Biochemist: The target is a DUF1870 domain-containing protein from Gammaproteobacteria, possibly just one domain of it. Where does our 90-residue minibinder sit?

Structural biologist: On a mostly helical site formed by the target's N-terminus, an internal helix and the C-terminal helix. The binder meets it with its own helix and two strands. All structures and binding outcomes here come from computation, not measurement.

Biochemist: The target sequence is: MSWLNMNHVELQAIRKILMLEVTEAADVIGNGVSSSTWQSWESGSLAIPDEIQAEIYSLCQMRETLLGETFKELYDKNDGSFNAVGTLRFYSTLKAFLIDYPESNHLCWRLHQSVCSSLFAEGGDVELSTDTPLDKSKYIYKWFSFSTPEQLEHKRIEALINSK

The starting binder is: SGKEKEIYIETGPGYTRFRVESSNGSVANVNIVIREDKTLKINVIKITYDDDDDDGDAEVINVTLEVKAKDDEDIEEIIELLIEYFAETL

The two are predicted to dock like this:
């Protein structure tokens, strides 16, 4: 398993790609460790626990699936049009996110931001707006609407099996 | 990891089941039934305890999924992956 080879720089890079602050990552990934403990992992002064590496890997696999399916849906419906413009609803705050996804959580909010930001910055034809109407037919809506602890575990296991 | 884990594995005709127990009392029970068409039915029951929850309230996760494996080697790889995943994350 490649997740057991993560170094301190890669940990920091993944946290930033997930749009998590250090205190948030320590809480939602580190199961409530202090932010100074998390910083010691990122500096290399303390070894990253195996369970943290496994959690990060599963998050990355889920993120990769979410990016790919959302991207595919945007461009399949436009039949490869170069001028197709999609606008993703973006949540600047956890409070706003939980209004639309009341059974979801802080980690999922940051994951949603991370996916949308990457599609905007790297996907080309995507815009972000806080005012975009919620489209309940979209893959990204359905994914985050089913994010209870059991549903997230289902998604983690599925992503791991599909990544091998 | 900072937690000690115990792993119990039972393999028989058309099934594998394993149990991971953590030193903090958390448990994952995974039952895998292997059908003739190489479909795996995977049932996970995971019981986890928060370190600061003295009342014994547990988070219980019950998941069922089905996966179509390519061949017997793929089945073995999936089972090994799941054992490793739960051993590391529990």
């Amino acid at each position: 398993m490649s997740w057991l080879n993560m170094n301190h720089v890669e940990l920091q890079a993944i946290r930033k790609i997930l749009m998590l602050e250090v205190t948030e990552a320590a809480d939602v990934i580190g199961n409530g460790v202090s932010s100074s403990t998390w910083q010691s992992w990122e500096s290399g002064s303390l070894a990253i626990p195996d369970e943290i590496q496994a959690e990060i890997y599963s998050l990355c696999q889920m993120r990769e699936t979410l990016l790919g399916e959302t991207f595919k849906e945007l461009y399949d419906k436009n039949d490869g049009s170069f001028n197709a413009v999609g606008t993703l609803r973006f949540y600047s705050t956890l409070k706003a996110f939980l209004i639309d996804y009341p059974e979801s959580n802080h980690l999922c909010w940051r994951l949603h931001q991370s996916v949308c930001s990457s599609l905007f910055a790297e996907g080309g034809d995507v815009e972000l707006s806080t005012d975009t109407p919620l489209d309940k037919s979209k893959y990204i809506y359905k994914w985050f609407s089913f994010s209870t602890p059991e549903q997230l575990e289902h998604k983690r296991i599925e992503a791991l099996i599909n990544s091998k | 990891s900072g937690k000690e884990k115990e792993i119990y594995i039972e393999t028989g005709p058309g099934y594998t089941r394993f149990r991971v127990e953590s030193s903090n009392g958390s448990v994952a029970n995974v039952n895998i039934v292997i059908r003739e068409d190489k479909t795996l039915k995977i049932n996970v029951i995971k019981i986890t305890y928060d370190d600061d929850d003295d009342d014994g309230d547990a988070e219980v996760i019950n998941v069922t999924l089905e996966v179509k494996a390519k061949d017997d080697e793929d089945i073995e790889e999936i089972i090994e992956l799941l054992i490793e995943y739960f051993a590391e994350t529990l």

The first substitution is L81I, in the binder's helix, where leucine touches target M1, W3 and L160. What would you expect it to do to binding?

Structural biologist: Strengthen it greatly, by prediction, so this becomes the current lead. I81 itself contacts only W3, but binder V44, Y85 and T89 now reach target I157, S58 and E55, respectively. Isoleucine's shape may let the surrounding surface settle closer.

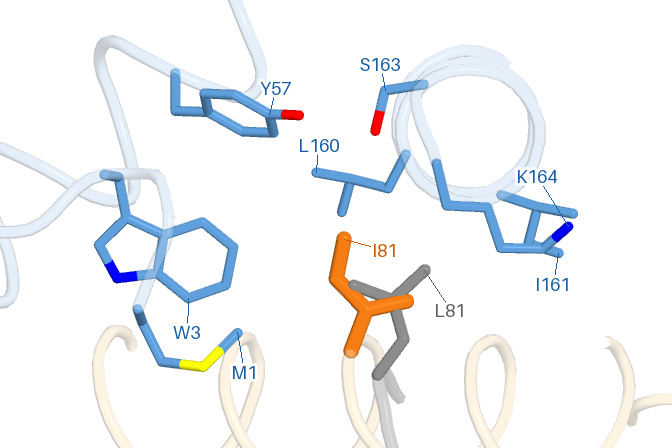
L81I near target M1, W3 and L160, with the old side chain gray, the new one orange and target residues blue. The close-ups each come from a single predicted structure, whose polar contacts are dashed; the text follows the consensus of the predictions, so the two can differ.

Biochemist: Further back along the helix, I78 rests against target I161 and K164. Does the I78E variant bind more poorly than the current lead?

Structural biologist: Yes, predicted binding is weaker. Glutamate keeps both neighbors and forms a salt bridge with K164, but binder V44 and E84 lose their target contacts. The ion pair apparently cannot replace isoleucine's fit.

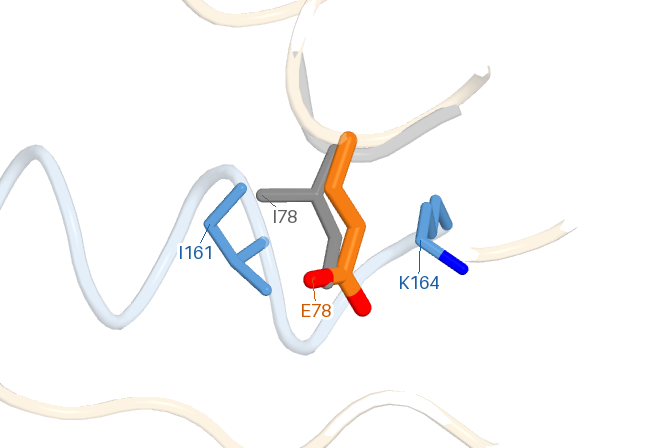
I78E near target I161 and K164, with the old binder laid onto the new pose.

Biochemist: And I78L, at that same spot against I161 and K164: a help, a hindrance or neither?

Structural biologist: A large hindrance in the model. Leucine keeps I161 but loses K164, and binder V44 again leaves target I157. Since leucine is also hydrophobic, isoleucine's particular branching probably matters. I78 stays.

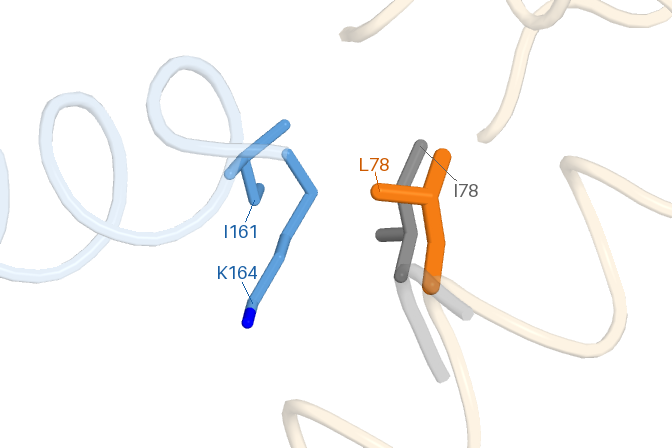
I78L beside target I161 and K164.

Biochemist: Near the helix's end, T89 touches target A54 and E55. What should T89Y do?

Structural biologist: It is predicted to weaken binding sharply. Tyrosine finds no lasting contact, and the binder shifts, bringing its K46 near the similarly charged target R156. The ring is probably too bulky for the space threonine occupies.

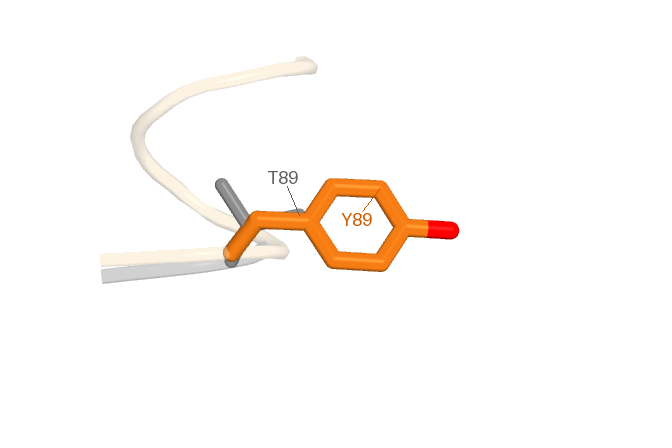
T89Y, with the old binder laid onto the new pose and no target residue close enough to draw.

Biochemist: The next variant combines V63T, E84W and T89Y. Strand residue V63 touches target E153 and H154, E84 touches M1 and W3, and T89 touches A54 and E55. Is it poorer than the current lead?

Structural biologist: Yes, far poorer by prediction, and the model cannot place the binder reliably. T89Y is damaging alone and may suffice to explain this, so the other two cannot be judged.

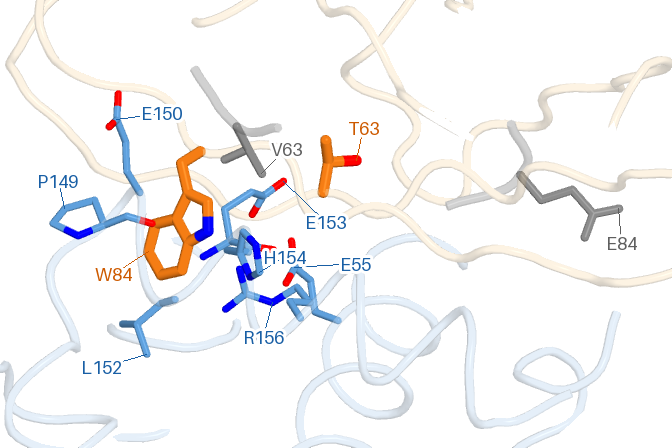
E84W and V63T, with the variant laid onto the earlier pose and target E150, E153 and H154 among the residues drawn.

Biochemist: Back to I81, which lies against target W3. What is your verdict on I81D?

Structural biologist: A severe predicted hindrance. Aspartate trades W3 for a salt bridge with target K164, while binder D74 loses its own bridge to that lysine. I infer that a short, charged side chain suits this hydrophobic patch badly.

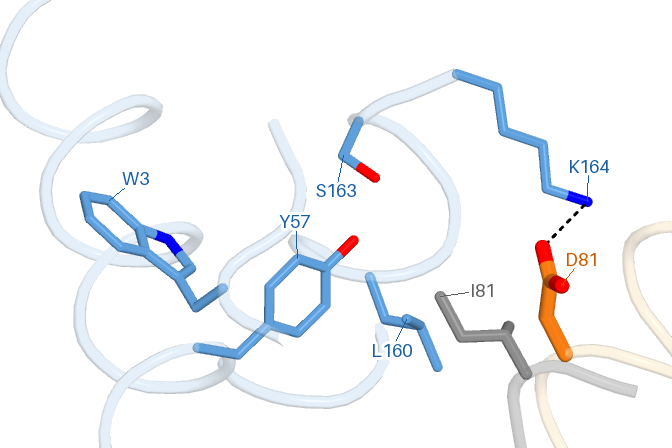
I81D near target W3, L160 and K164.

Biochemist: What would you expect if that isoleucine against W3 becomes tryptophan, I81W?

Structural biologist: Much weaker computed binding. Tryptophan reaches target M1, W3, Y57 and K164, but binder E84, Y85 and T89 each lose contact with a neighbor. Its bulk may prop the helix away. Of the residues tried here, compact, branched isoleucine seems to fit best.

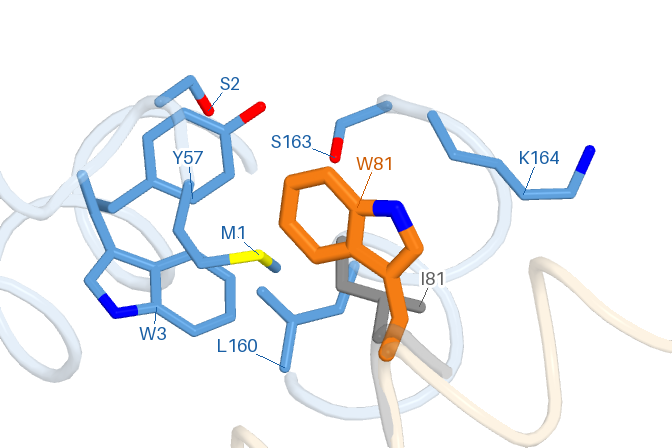
I81W among target M1, W3, Y57 and K164.

Biochemist: F86, also in the helix, leans on target I157. Does F86Q bind more poorly than the current lead?

Structural biologist: Yes, the prediction is far worse, with no dependable placement on the target. That leaves no contacts to interpret, but polar glutamine is probably a poor substitute for a large hydrophobic ring against isoleucine.

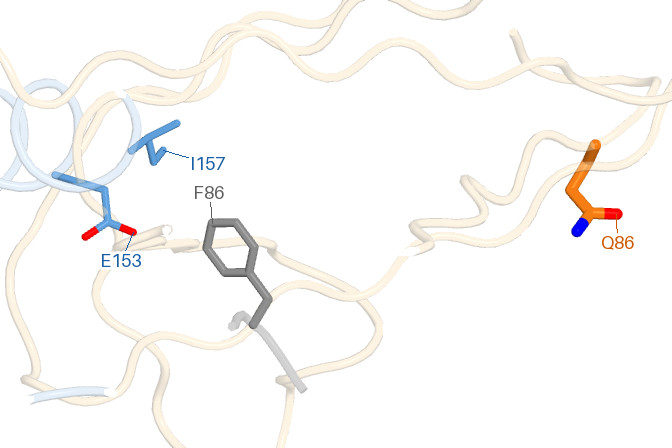
F86Q near target E153 and I157, with the variant laid onto the earlier pose.

Biochemist: Binder E88 sits close to target D50, another acidic residue. Is E88L a help, a hindrance or neither?

Structural biologist: A predicted help, and this variant becomes the current lead. Leucine contacts target W3, L4, D50 and A54. The likeliest benefit is relief of the repulsion between negative charges; the added packing need not be the cause.

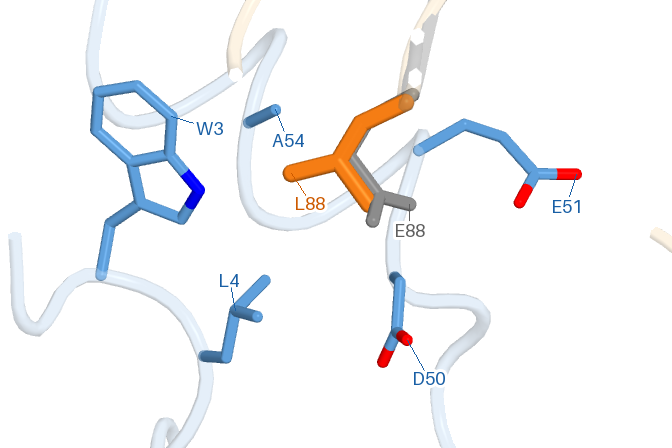
E88L beside target W3, L4, D50 and A54.

Biochemist: Binder Y85 spreads across target W3, A54, R156 and L160. What does Y85V do to binding?

Structural biologist: Probably little: the prediction is about level, so we keep tyrosine. Valine retains W3 and L160, and binder T89 picks up A54. Covering those two hydrophobic residues may be all this position needs to do.

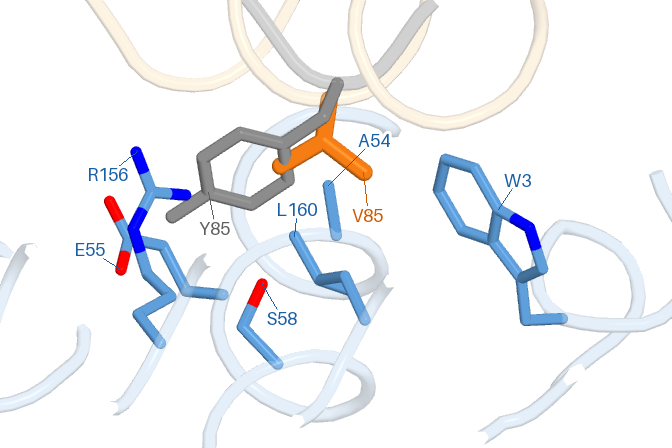
Y85V near target W3, A54, R156 and L160.

Biochemist: The binder's first residue, S1, hydrogen-bonds to target E51, including through the backbone. Is S1D poorer than the current lead?

Structural biologist: No, modelled binding is comparable, and the substitution is not retained. Aspartate has no persistent partner, and binder D74, E77 and I78 lose contacts with target K164. Chain ends are often mobile, which may make those hydrogen bonds dispensable; why the other losses cost so little is unclear.

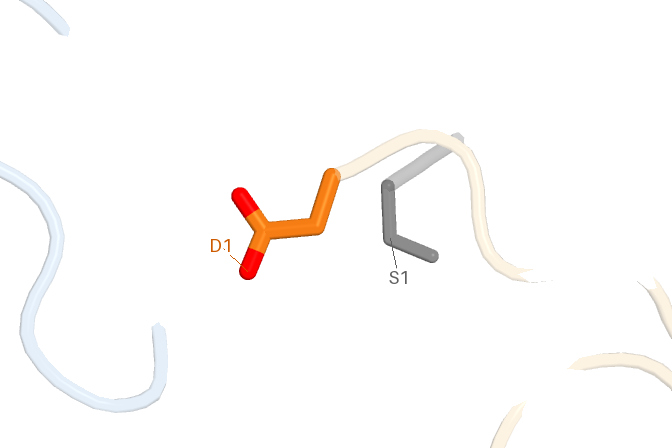
S1D, with the old binder laid onto the new pose and no target residue near enough to draw.

Biochemist: Now E59I, I61F and D74M together. On a strand, E59 grazes target P149, and I61 contacts P149, E150 and E153. In the helix, D74 forms a salt bridge with K164. Your verdict?

Structural biologist: Neither help nor hindrance, by prediction, so the current lead stands. I59 has no regular contact, F61 keeps the same neighbors, and M74 only brushes K164. These positions may be tolerant, or gains and losses may cancel.

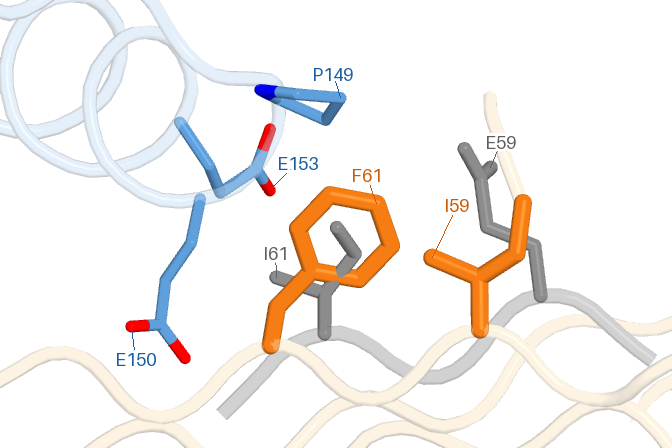
I61F and E59I near target P149, E150 and E153.

Biochemist: Next come V67S, K70F and E84M. In a binder loop, V67 touches target I161 and K70 has no consistent partner, while E84 touches M1. What would you expect?

Structural biologist: Stronger predicted binding, and all three enter the current lead. S67 only skims I161, F70 lies against target K164, and M84 contacts both M1 and W3. Binder I42 also reaches I161, and E77 replaces D74 in the salt bridge to K164. Extra hydrophobic cover at both ends of the target chain could explain the gain, but no single substitution can be credited.

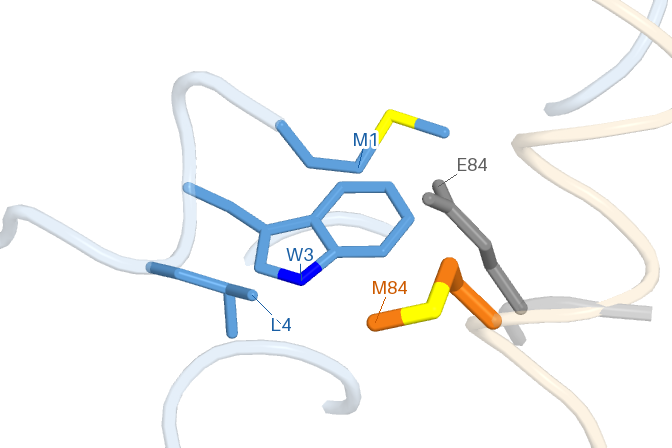
E84M beside target M1, W3 and L4.

Biochemist: That I42 sits on a strand, against target I161. Does I42E bind more poorly?

Structural biologist: Yes, far more poorly in the model. Glutamate makes no sustained contact, binder V44 leaves target I157, and the salt bridge from K46 to target E153 disappears. A charge facing this hydrophobic surface probably unsettles the whole strand.

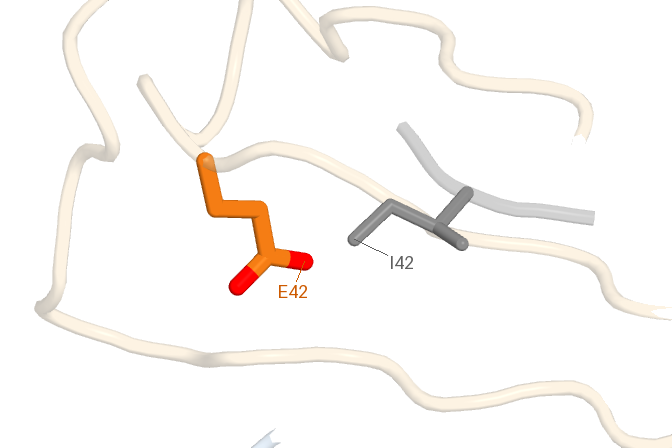
I42E, with the old binder laid onto the new pose and no target residue within drawing range.

Biochemist: Consider D51Q, V63W and T64Q. Binder loop residue D51 grazes target N31, V63 contacts E150, E153 and H154, and T64 brushes H154. Help, hindrance or neither?

Structural biologist: A predicted hindrance. Q51 has no stable contact, W63 extends to target I157, and Q64 makes a backbone hydrogen bond with H154. Meanwhile binder V44 loses I157 and L82 loses L160. Tryptophan may crowd its neighbors, though this combination cannot establish that.

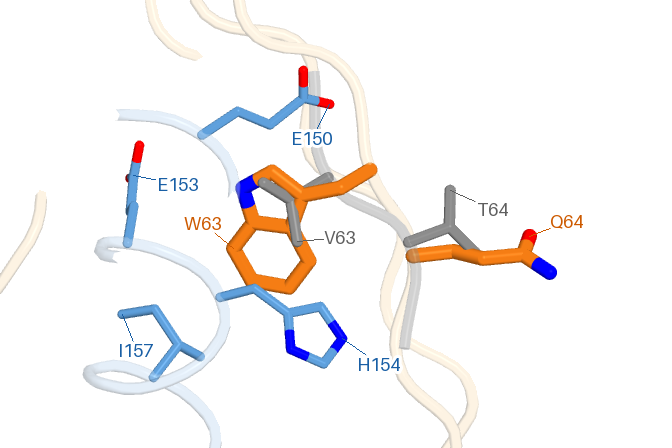
V63W and T64Q near target E150, E153, H154 and I157.

Biochemist: Returning to F86, against target I157, what should F86V do?

Structural biologist: Weaken binding, according to the model. Valine no longer holds contact with I157, and new hydrogen bonds elsewhere do not compensate. Taken with F86Q, this suggests that the position needs size as well as hydrophobicity, so phenylalanine stays.

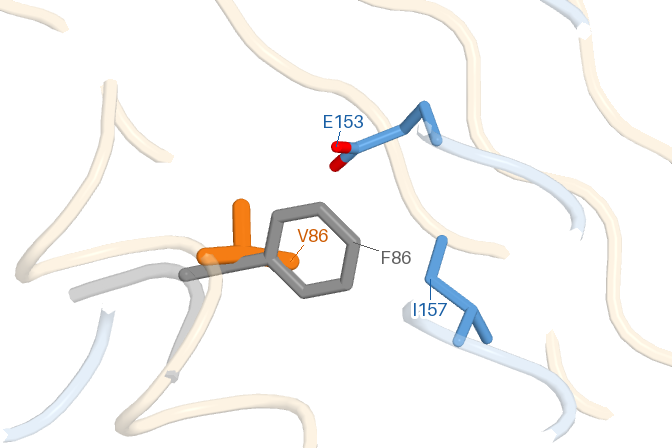
F86V near target E153 and I157.

Biochemist: L88 now touches target D50 and A54. Is L88A poorer than the current lead?

Structural biologist: No, computed binding is similar, and we keep leucine. Alanine touches only D50. That supports the inference that E88L helps mainly by removing a charge.

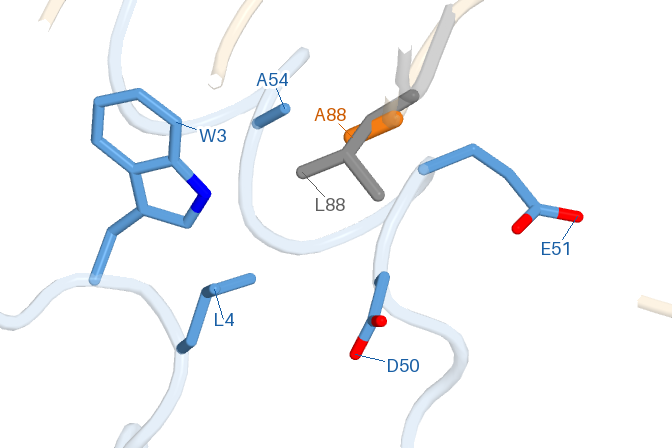
L88A near target D50 and A54.

Biochemist: Which design is best overall?

Structural biologist: The one carrying V67S, K70F, L81I, E84M and E88L. It is predicted to bind far better than the starting binder, with a confidently modelled interface. Its sequence is: SGKEKEIYIETGPGYTRFRVESSNGSVANVNIVIREDKTLKINVIKITYDDDDDDGDAEVINVTLESKAFDDEDIEEIIEILIMYFALTL

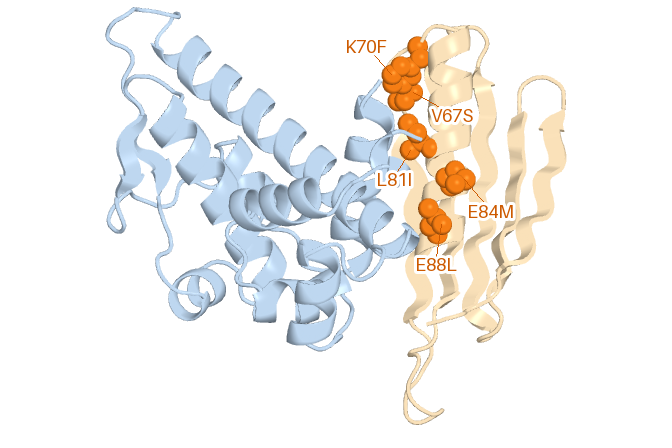
The whole final complex, with the target pale blue, the binder pale orange and side chains that differ from the start as orange spheres.

Biochemist: So what does this target want from a binder?

Structural biologist: The predictions favor closely fitted hydrophobic side chains along its C-terminal helix and neighboring N-terminus. That means isoleucine at binder position 81, by target M1, W3 and L160; isoleucine at 42 and 78, against I161; and a large hydrophobic residue such as F86 against I157. They also favor an uncharged residue at 88, beside target D50, and a small one such as threonine at 89. F70 and M84 are supported only as a group with S67, while positions 1 and 85 look more forgiving.

The best design also pairs binder K46 with target E153 and binder E77 with target K164, but new salt bridges do not make up for lost hydrophobic fit. The predictions argue against acidic residues at 42, 78, 81 and 88, bulky rings at 81 and 89, smaller or polar residues at 86, and treating leucine and isoleucine as interchangeable.